Editing an antibody Fv against a Flavobacteriales cupin domain protein

The starting design was an antibody Fv that sat on the C-terminal stretch and neighbouring loops of a cupin domain-containing protein from Flavobacteriales.

Target: MKVKKNPKTQLLSEGKVFKNLKMMAEANTIGPKHLSVEESVLVILKGKAVLKINDKEYALEVGETKIIPGGIEHYLEIIEDTEAIHIMPVDNKIKILIE

Starting design: VH: EVQLVQSGAEVKKPGASVKVSCKASGYTFTDGYMYWVRQAPGQGLEWIGEIIIKYNVINFNEKFKSRATLTVDTSTSTAYLELSSLRSEDTAVYYCAREYGDTYWGQGTLVTVSS VL: DIQMTQSPSSLSASVGDRVTITCKASQNVILGVAWFQQKPGKAPKGLIRSMSRLQSGVPSRFSGSGSGTDFTLTISSLQPEDFATYYCQQDIYLPDTFGQGTKVEIK

The two are predicted to dock like this:
Amino acid sequence: MKVKKNPKTQLLSEGKVFKNLKMMAEANTIGPKHLSVEESVLVILKGKAVLKINDKEYALEVGETKIIPGGIEHYLEIIEDTEAIHIMPVDNKIKILIE
Amino acid sequence: EVQLVQSGAEVKKPGASVKVSCKASGYTFTDGYMYWVRQAPGQGLEWIGEIIIKYNVINFNEKFKSRATLTVDTSTSTAYLELSSLRSEDTAVYYCAREYGDTYWGQGTLVTVSS
Amino acid sequence: DIQMTQSPSSLSASVGDRVTITCKASQNVILGVAWFQQKPGKAPKGLIRSMSRLQSGVPSRFSGSGSGTDFTLTISSLQPEDFATYYCQQDIYLPDTFGQGTKVEIK
């Protein structure tokens, strides 16, 4: 049984077009449901996670990337201690839903 | 130039409904999102809800969810907040705000609810 | 819901003073912090978005900073037009929440 826990998140860098956020999450946790206004890219740096989106699951490991569409709720289930980068437009807005 | 122009002040009795409009100009209406905030006399700001227009994704403060409706008319670039079952505690200035990078606010609409 | 707690609730200051207003979130709100200025009888005006990005047309004497749960709005040299109430907002966790406001008054 996995525990709901918000990941630690940090702004790494910001340009005129893109910004990059680092996410760090502990094994055996479930991140919050969220969505964003714009499409984004998730890049796994360490660990292993499962992306849950549109009633589908995508296992993600080191070096794997995923395009996440705008306007679609999704969340991560963390299998191993995971570090990832979210690449998104600078004006992108993320909304984190309840629970 | 970004402008949000809201409908005029309203006086309502308890139990009635009110519909506030917010007409946008100066930007692509479907970019970003629009949210609604109210401010009771002498009080701070209270978020009511938002709409991400291009996906028609609507999020509410649970406090208002059963009484509030957010809609848009993209042909007129106008957003609407409807609040039903009004009470005296709903007396406030209601603002629309638009965010896509910068944030812009409408001028506000005073809604007075009194017997 | 995430509570945003501003400090101080009010302050008195003179033209030319450096003014600092803080906002503490009840949990990490990442970049999702904005600051607004409101004068009596007027709509709020955006100052800072995404913690530290100055909105277009806002004077450079305004700046925002912070991390995690602790955020600061700074006015480097207070001007007569800056006497107003200031609000912080977190806009990443639903529902969006505002701080209670900080009134900046003439000393």

All structures and binding outcomes here come from computation, not from measurement. Numbering is sequential along each chain. Antibody residues carry VH or VL, and unlabelled residues belong to the target.

CDR-L3 ran alongside the target's K93 to L97, with backbone hydrogen bonds from VL I92 and VL L94 to I96. VH E99 and VL D91 formed salt bridges with K93, as VH E50 and VL D96 did with K95. CDR-H2 covered V37, E38, G70 and G71, while VL R53 paired with E14 and target D91. Each design was built on and compared with the best so far, the template.

1. VH Y100H + VL I92L. The tyrosine had hydrogen-bonded to E38, and the isoleucine had rested against I94 and I96. The pair was predicted to bind more tightly and became the template. VH H100 only grazed E38, VL L92 kept the isoleucine's contacts, and VH Y33 gained packing on V37. A subtly better hydrophobic fit is possible, but the contacts do not show which edit mattered.

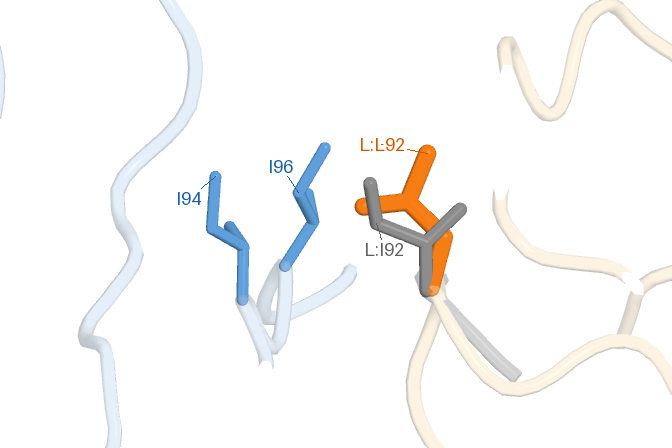
VL I92L beside target I94 and I96, with the old side chain gray, the new one orange and target residues blue. Throughout, dashed lines are the polar contacts of just the one model drawn; the text counts only contacts that most of the models share.

2. VH Y33W + VH G101R. The tyrosine had lain against V37, K93 and K95, while the glycine had hardly reached target D91. The modelled interaction got weaker, so the template stayed. VH R101 formed a salt bridge with target D91, but VH W33 and VH E50 both stopped packing on K95, and VL R53 lost its bridge to E14. The added bulk may have disturbed more than the new ion pair repaid.

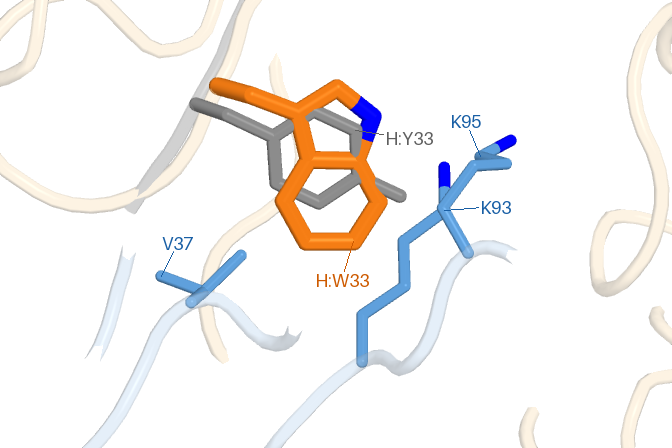
VH Y33W with target V37, K93 and K95.

3. VH Y55F + VH V57N + VL L94V. VH Y55 had covered G70 and G71, VH V57 had touched G71, and VL L94 had packed against K95 and L97. Predicted binding was about the same, and the edits were not kept. The phenylalanine and new valine preserved their predecessors' contacts, whereas the asparagine made only glancing ones. The tyrosine hydroxyl seemed dispensable, and a smaller side chain could still pair its backbone with I96.

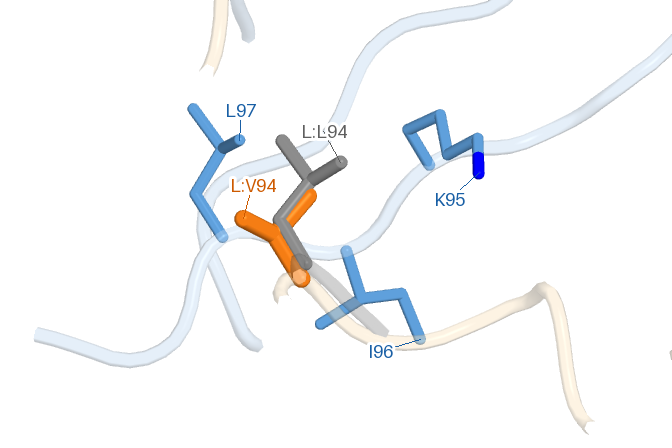
VL L94V with target K95, I96 and L97.

4. VH K54N + VH Y55F + VH G101K + VL D91P. VH K54 had bridged to E38 and VL D91 to K93, with VH Y55 over the glycines and VH G101 near target D91. This was a far poorer predicted binder and was dropped. Both salt bridges vanished, and VH K101 barely reached target D91. Since VH Y55F had been tolerated in design 3, the lost charge pairs or the added lysine were likelier causes.

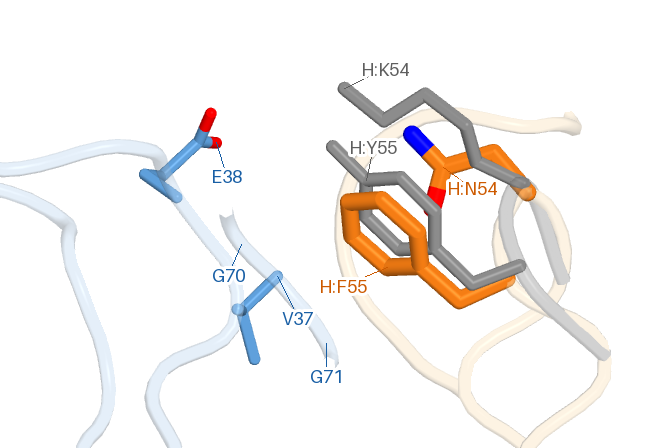
VH Y55F and VH K54N with target V37, E38, G70 and G71.

5. VH Y55F + VH G101R + VL S50Y. VH Y55 had packed on G70 and G71, while the glycine had only brushed target D91 and the serine K19. The modelled interaction became much weaker, leaving the template unchanged. Yet VH R101 bridged to target D91, and VL Y50 hydrogen-bonded to the backbone there and at N92. These gains do not explain the outcome, though two large side chains might have crowded that loop.

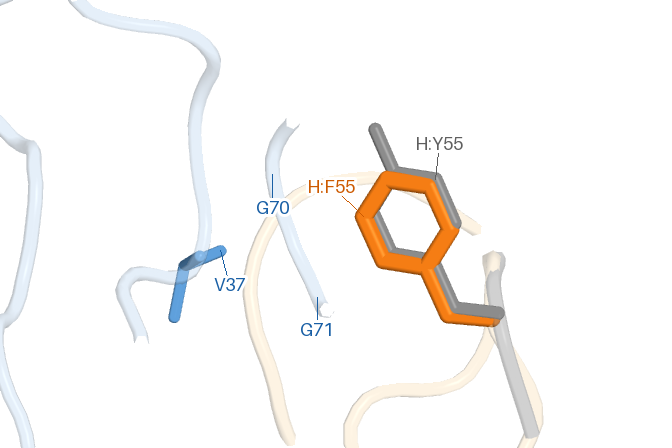
VH Y55F with target V37, G70 and G71.

6. VH Y55D + VH G101A + VL L92Y. The old residues had respectively covered the glycines, skimmed target D91 and packed on I94 and I96. The set was expected neither to help nor to hurt appreciably, and was not adopted. VL Y92 retained the leucine's contacts, VH A101 added none, and VH D55 largely left the glycines. VH K54 also lost E38, so that bridge was apparently not always essential.

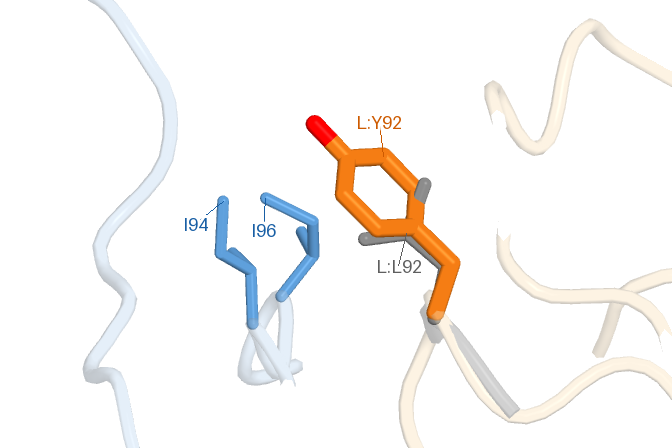
VL L92Y with target I94 and I96.

7. VH Y55Q + VH G101K + VL L92F + VL Y93L. Besides the same three sites, this changed a tyrosine that had hydrogen-bonded to N6 and lain against I96 and I98. The design was predicted to bind far more weakly and was discarded. It gave no reliable pose, so its contacts could not be interpreted. Still, every design with lysine or arginine at VH 101 had fared poorly, always alongside other edits.

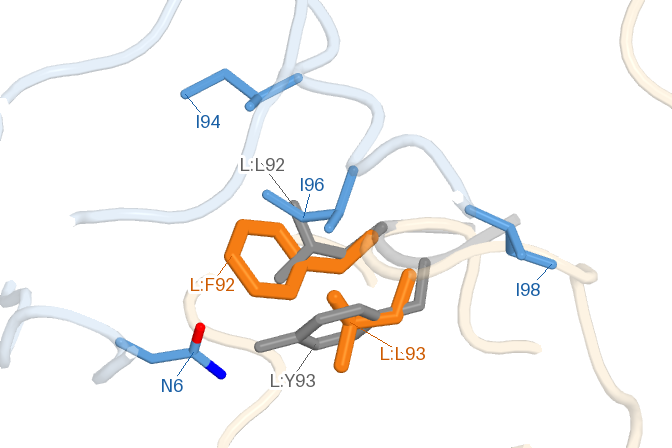
VL L92F and VL Y93L with target N6, I94, I96 and I98.

8. VH Y33F + VH E99R + VL R53T. The tyrosine had touched V37, K93 and K95, the glutamate had paired with K93, and the arginine with E14 and target D91. Together the edits were expected to hurt badly, and none was kept. VH R99 put positive charge beside K93, VL T53 lost the salt bridges, and VH F33 lost V37. Repulsion on top of missing ion pairs was a plausible cause.

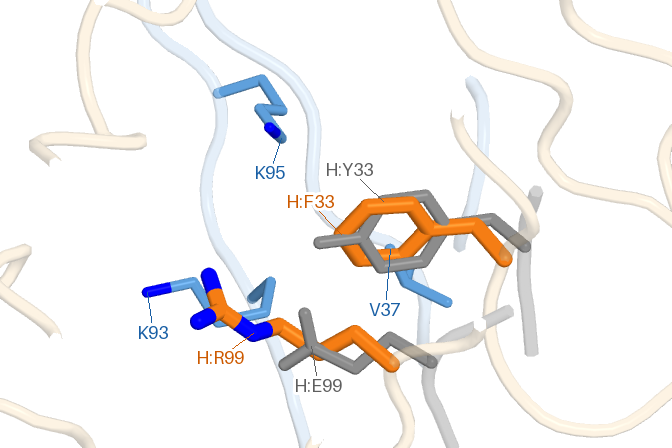
VH Y33F and VH E99R with target V37, K93 and K95.

9. VL R49Y + VL D91V + VL L92W. The framework arginine had barely met target D91, the aspartate had bridged to K93, and the leucine had packed on I94 and I96. A much poorer predicted binder resulted, so the template stood. VL Y49 hydrogen-bonded to target D91 and VL W92 kept the leucine's contacts. VL V91, however, lost both the K93 bridge and the backbone bond to K95. Stripping a partner from K93 probably contributed.

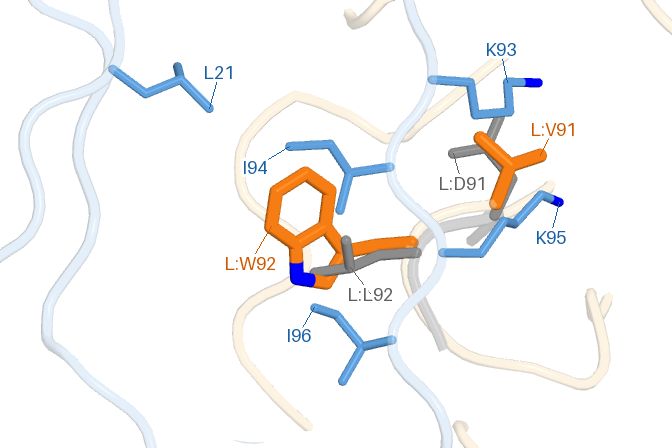
VL L92W and VL D91V with target L21, K93, I94, K95 and I96.

10. VH Y33D + VH H100Y + VL S50K + VL L94E. The tyrosine had packed on V37 and both lysines, the histidine had grazed E38, the serine had grazed K19, and the leucine had met K95 and L97. The modelled interaction weakened sharply, and the design was set aside. VH D33 and VH E50 bridged to K93 while VL D91 let go. VH Y100 packed on target D91, and VL E94 kept the leucine's contacts. VL K50 sat near K19, so repulsion may have played a part, though no edit was isolated.

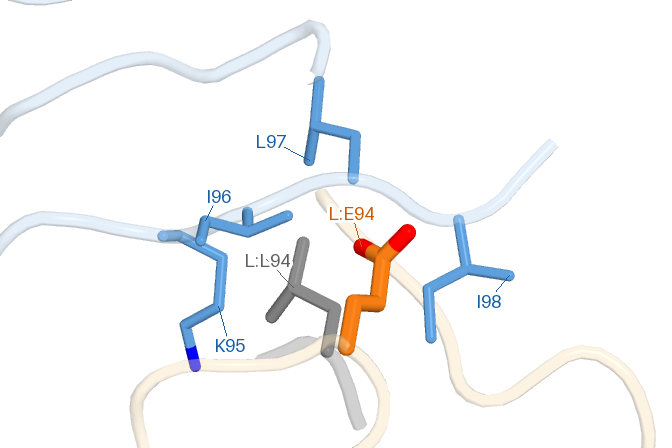
VL L94E with target K95, I96, L97 and I98.

11. VH Y33F + VL R49D + VL D91Q + VL L94E. VH Y33 had contacted V37, K93 and K95, and VL R49 had skirted target D91. VL D91 had paired with K93, and VL L94 had packed on K95 and L97. Binding was predicted to be weaker, and the template remained. VH F33 held its packing, but VL E94 kept only its backbone bond. VL D49 took over the K93 bridge that VL Q91 could not make, perhaps softening the loss.

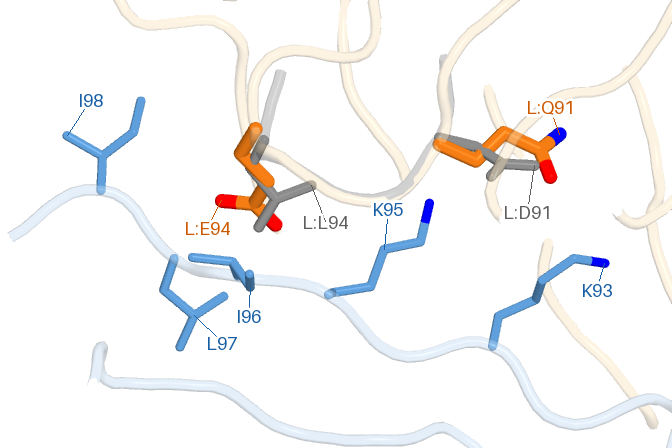
VL L94E and VL D91Q with target K93, K95, I96, L97 and I98.

12. VH I52R + VH Y55S. The isoleucine had rested on V37 and the tyrosine on G70 and G71. This pair was expected to hurt greatly and went no further. VH R52 bridged to E38, but VH K54 lost that partner and VH S55 found no stable contact. Packing on K93 and K95 also thinned. The arginine probably just traded one bridge for another while unsettling the pose.

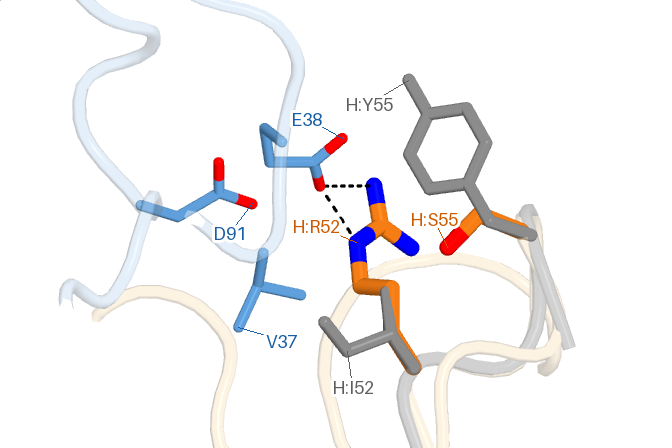
VH I52R and VH Y55S with target V37, E38 and D91, the old binder overlaid on the new pose.

13. VH K54R + VH V57S + VL D96Y. The lysine had paired with E38, the valine had touched G71, and the aspartate had bridged to K95. The modelled interaction got stronger, making this the new template. VH R54 kept the E38 bridge, VH S57 added a hydrogen bond to the G71 backbone, and VL Y96 and VH Y33 both hydrogen-bonded to K95. These bonds may have outweighed the lost salt bridge and CDR-L1 packing, particularly as VH E50 still supplied charge to K95.

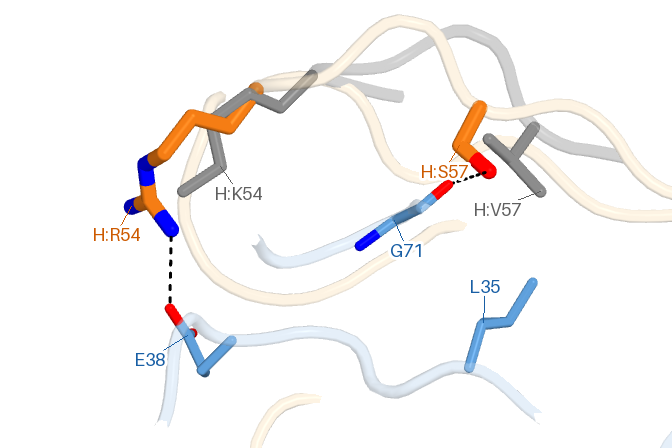
VH V57S and VH K54R with target L35, E38 and G71.

14. VH R54H + VH Y55K. The arginine had bridged to E38, and the tyrosine had covered G70 and G71. The result was predicted to bind much more weakly, so design 13 stayed. VH H54 merely brushed V37, and although VH K55 still lay on the glycines, VH S57 stopped packing on G71. As in design 4, losing the positive charge at VH 54 may have been costly.

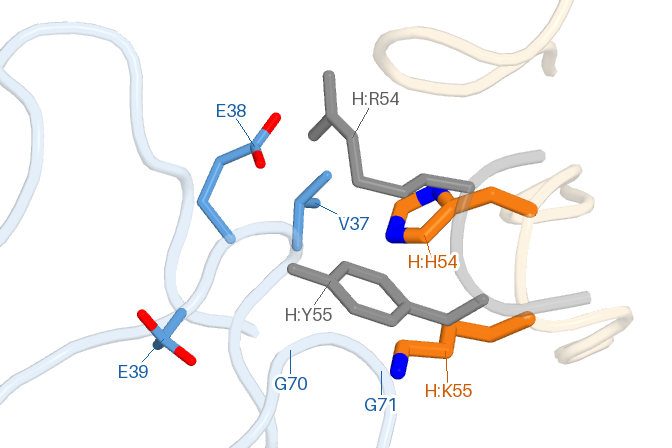
VH Y55K and VH R54H with target V37, E38, E39, G70 and G71.

15. VH Y33D + VH E99Q + VL L31E + VL G32D. The tyrosine had packed on V37, K93 and K95 and hydrogen-bonded to K95. The glutamate had bridged to K93, and neither VL residue had made lasting contact. This was a better predicted binder and replaced the template. VH D33 bridged to K95 and VL D32 to K93, while VH Q99 barely touched either and VL E31 stayed unengaged. Better-placed acids were a likely reason. VH D33 had instead reached K93 in design 10, so its value probably depended on its neighbours.

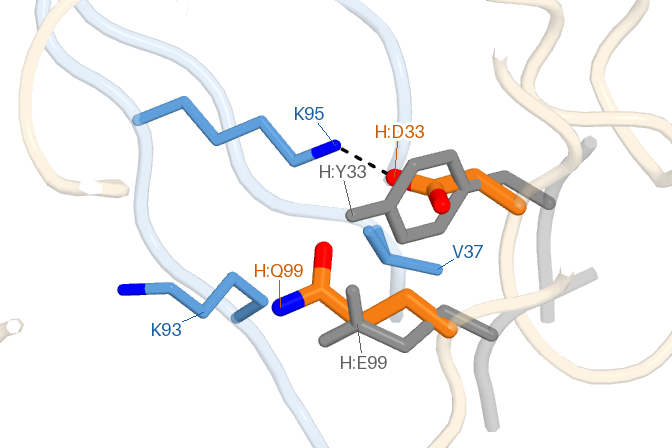
VH Y33D and VH E99Q with target V37, K93 and K95.

Design 15 was the best overall, combining the edits from designs 1, 13 and 15. It had a confidently modelled interface and was predicted to bind far more tightly than the start.

Final design: VH: EVQLVQSGAEVKKPGASVKVSCKASGYTFTDGDMYWVRQAPGQGLEWIGEIIIRYNSINFNEKFKSRATLTVDTSTSTAYLELSSLRSEDTAVYYCARQHGDTYWGQGTLVTVSS VL: DIQMTQSPSSLSASVGDRVTITCKASQNVIEDVAWFQQKPGKAPKGLIRSMSRLQSGVPSRFSGSGSGTDFTLTISSLQPEDFATYYCQQDLYLPYTFGQGTKVEIK

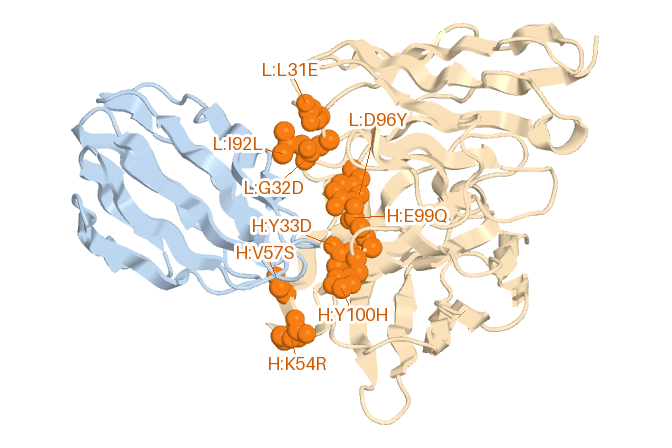
The whole final complex, with the target pale blue, the binder pale orange and side chains that differ from the start as orange spheres.

The predictions favored, above all, acidic partners for the target's lysines: VL D32 and VL D91 for K93, and VH D33 and VH E50 for K95, supported by VL Y96. Individual acids could be exchanged, but every design replacing VL D91 did worse. They also favored CDR-L3 backbone pairing with I96, hydrophobic side chains at VL 92 and 94, and VL Y93 against N6, I96 and I98. In CDR-H2, the preferred pattern was VH I52 on V37, a positive VH 54 for E38, an aromatic VH 55 over the glycines and a small hydrogen-bonding VH 57 at G71. VL R53 supplied a partner for E14.

The predictions argued against positive charge beside K93 or K19, long basic side chains at VH 101, and new contacts that displaced existing ones. Because edits always came in groups, these preferences remain inferences.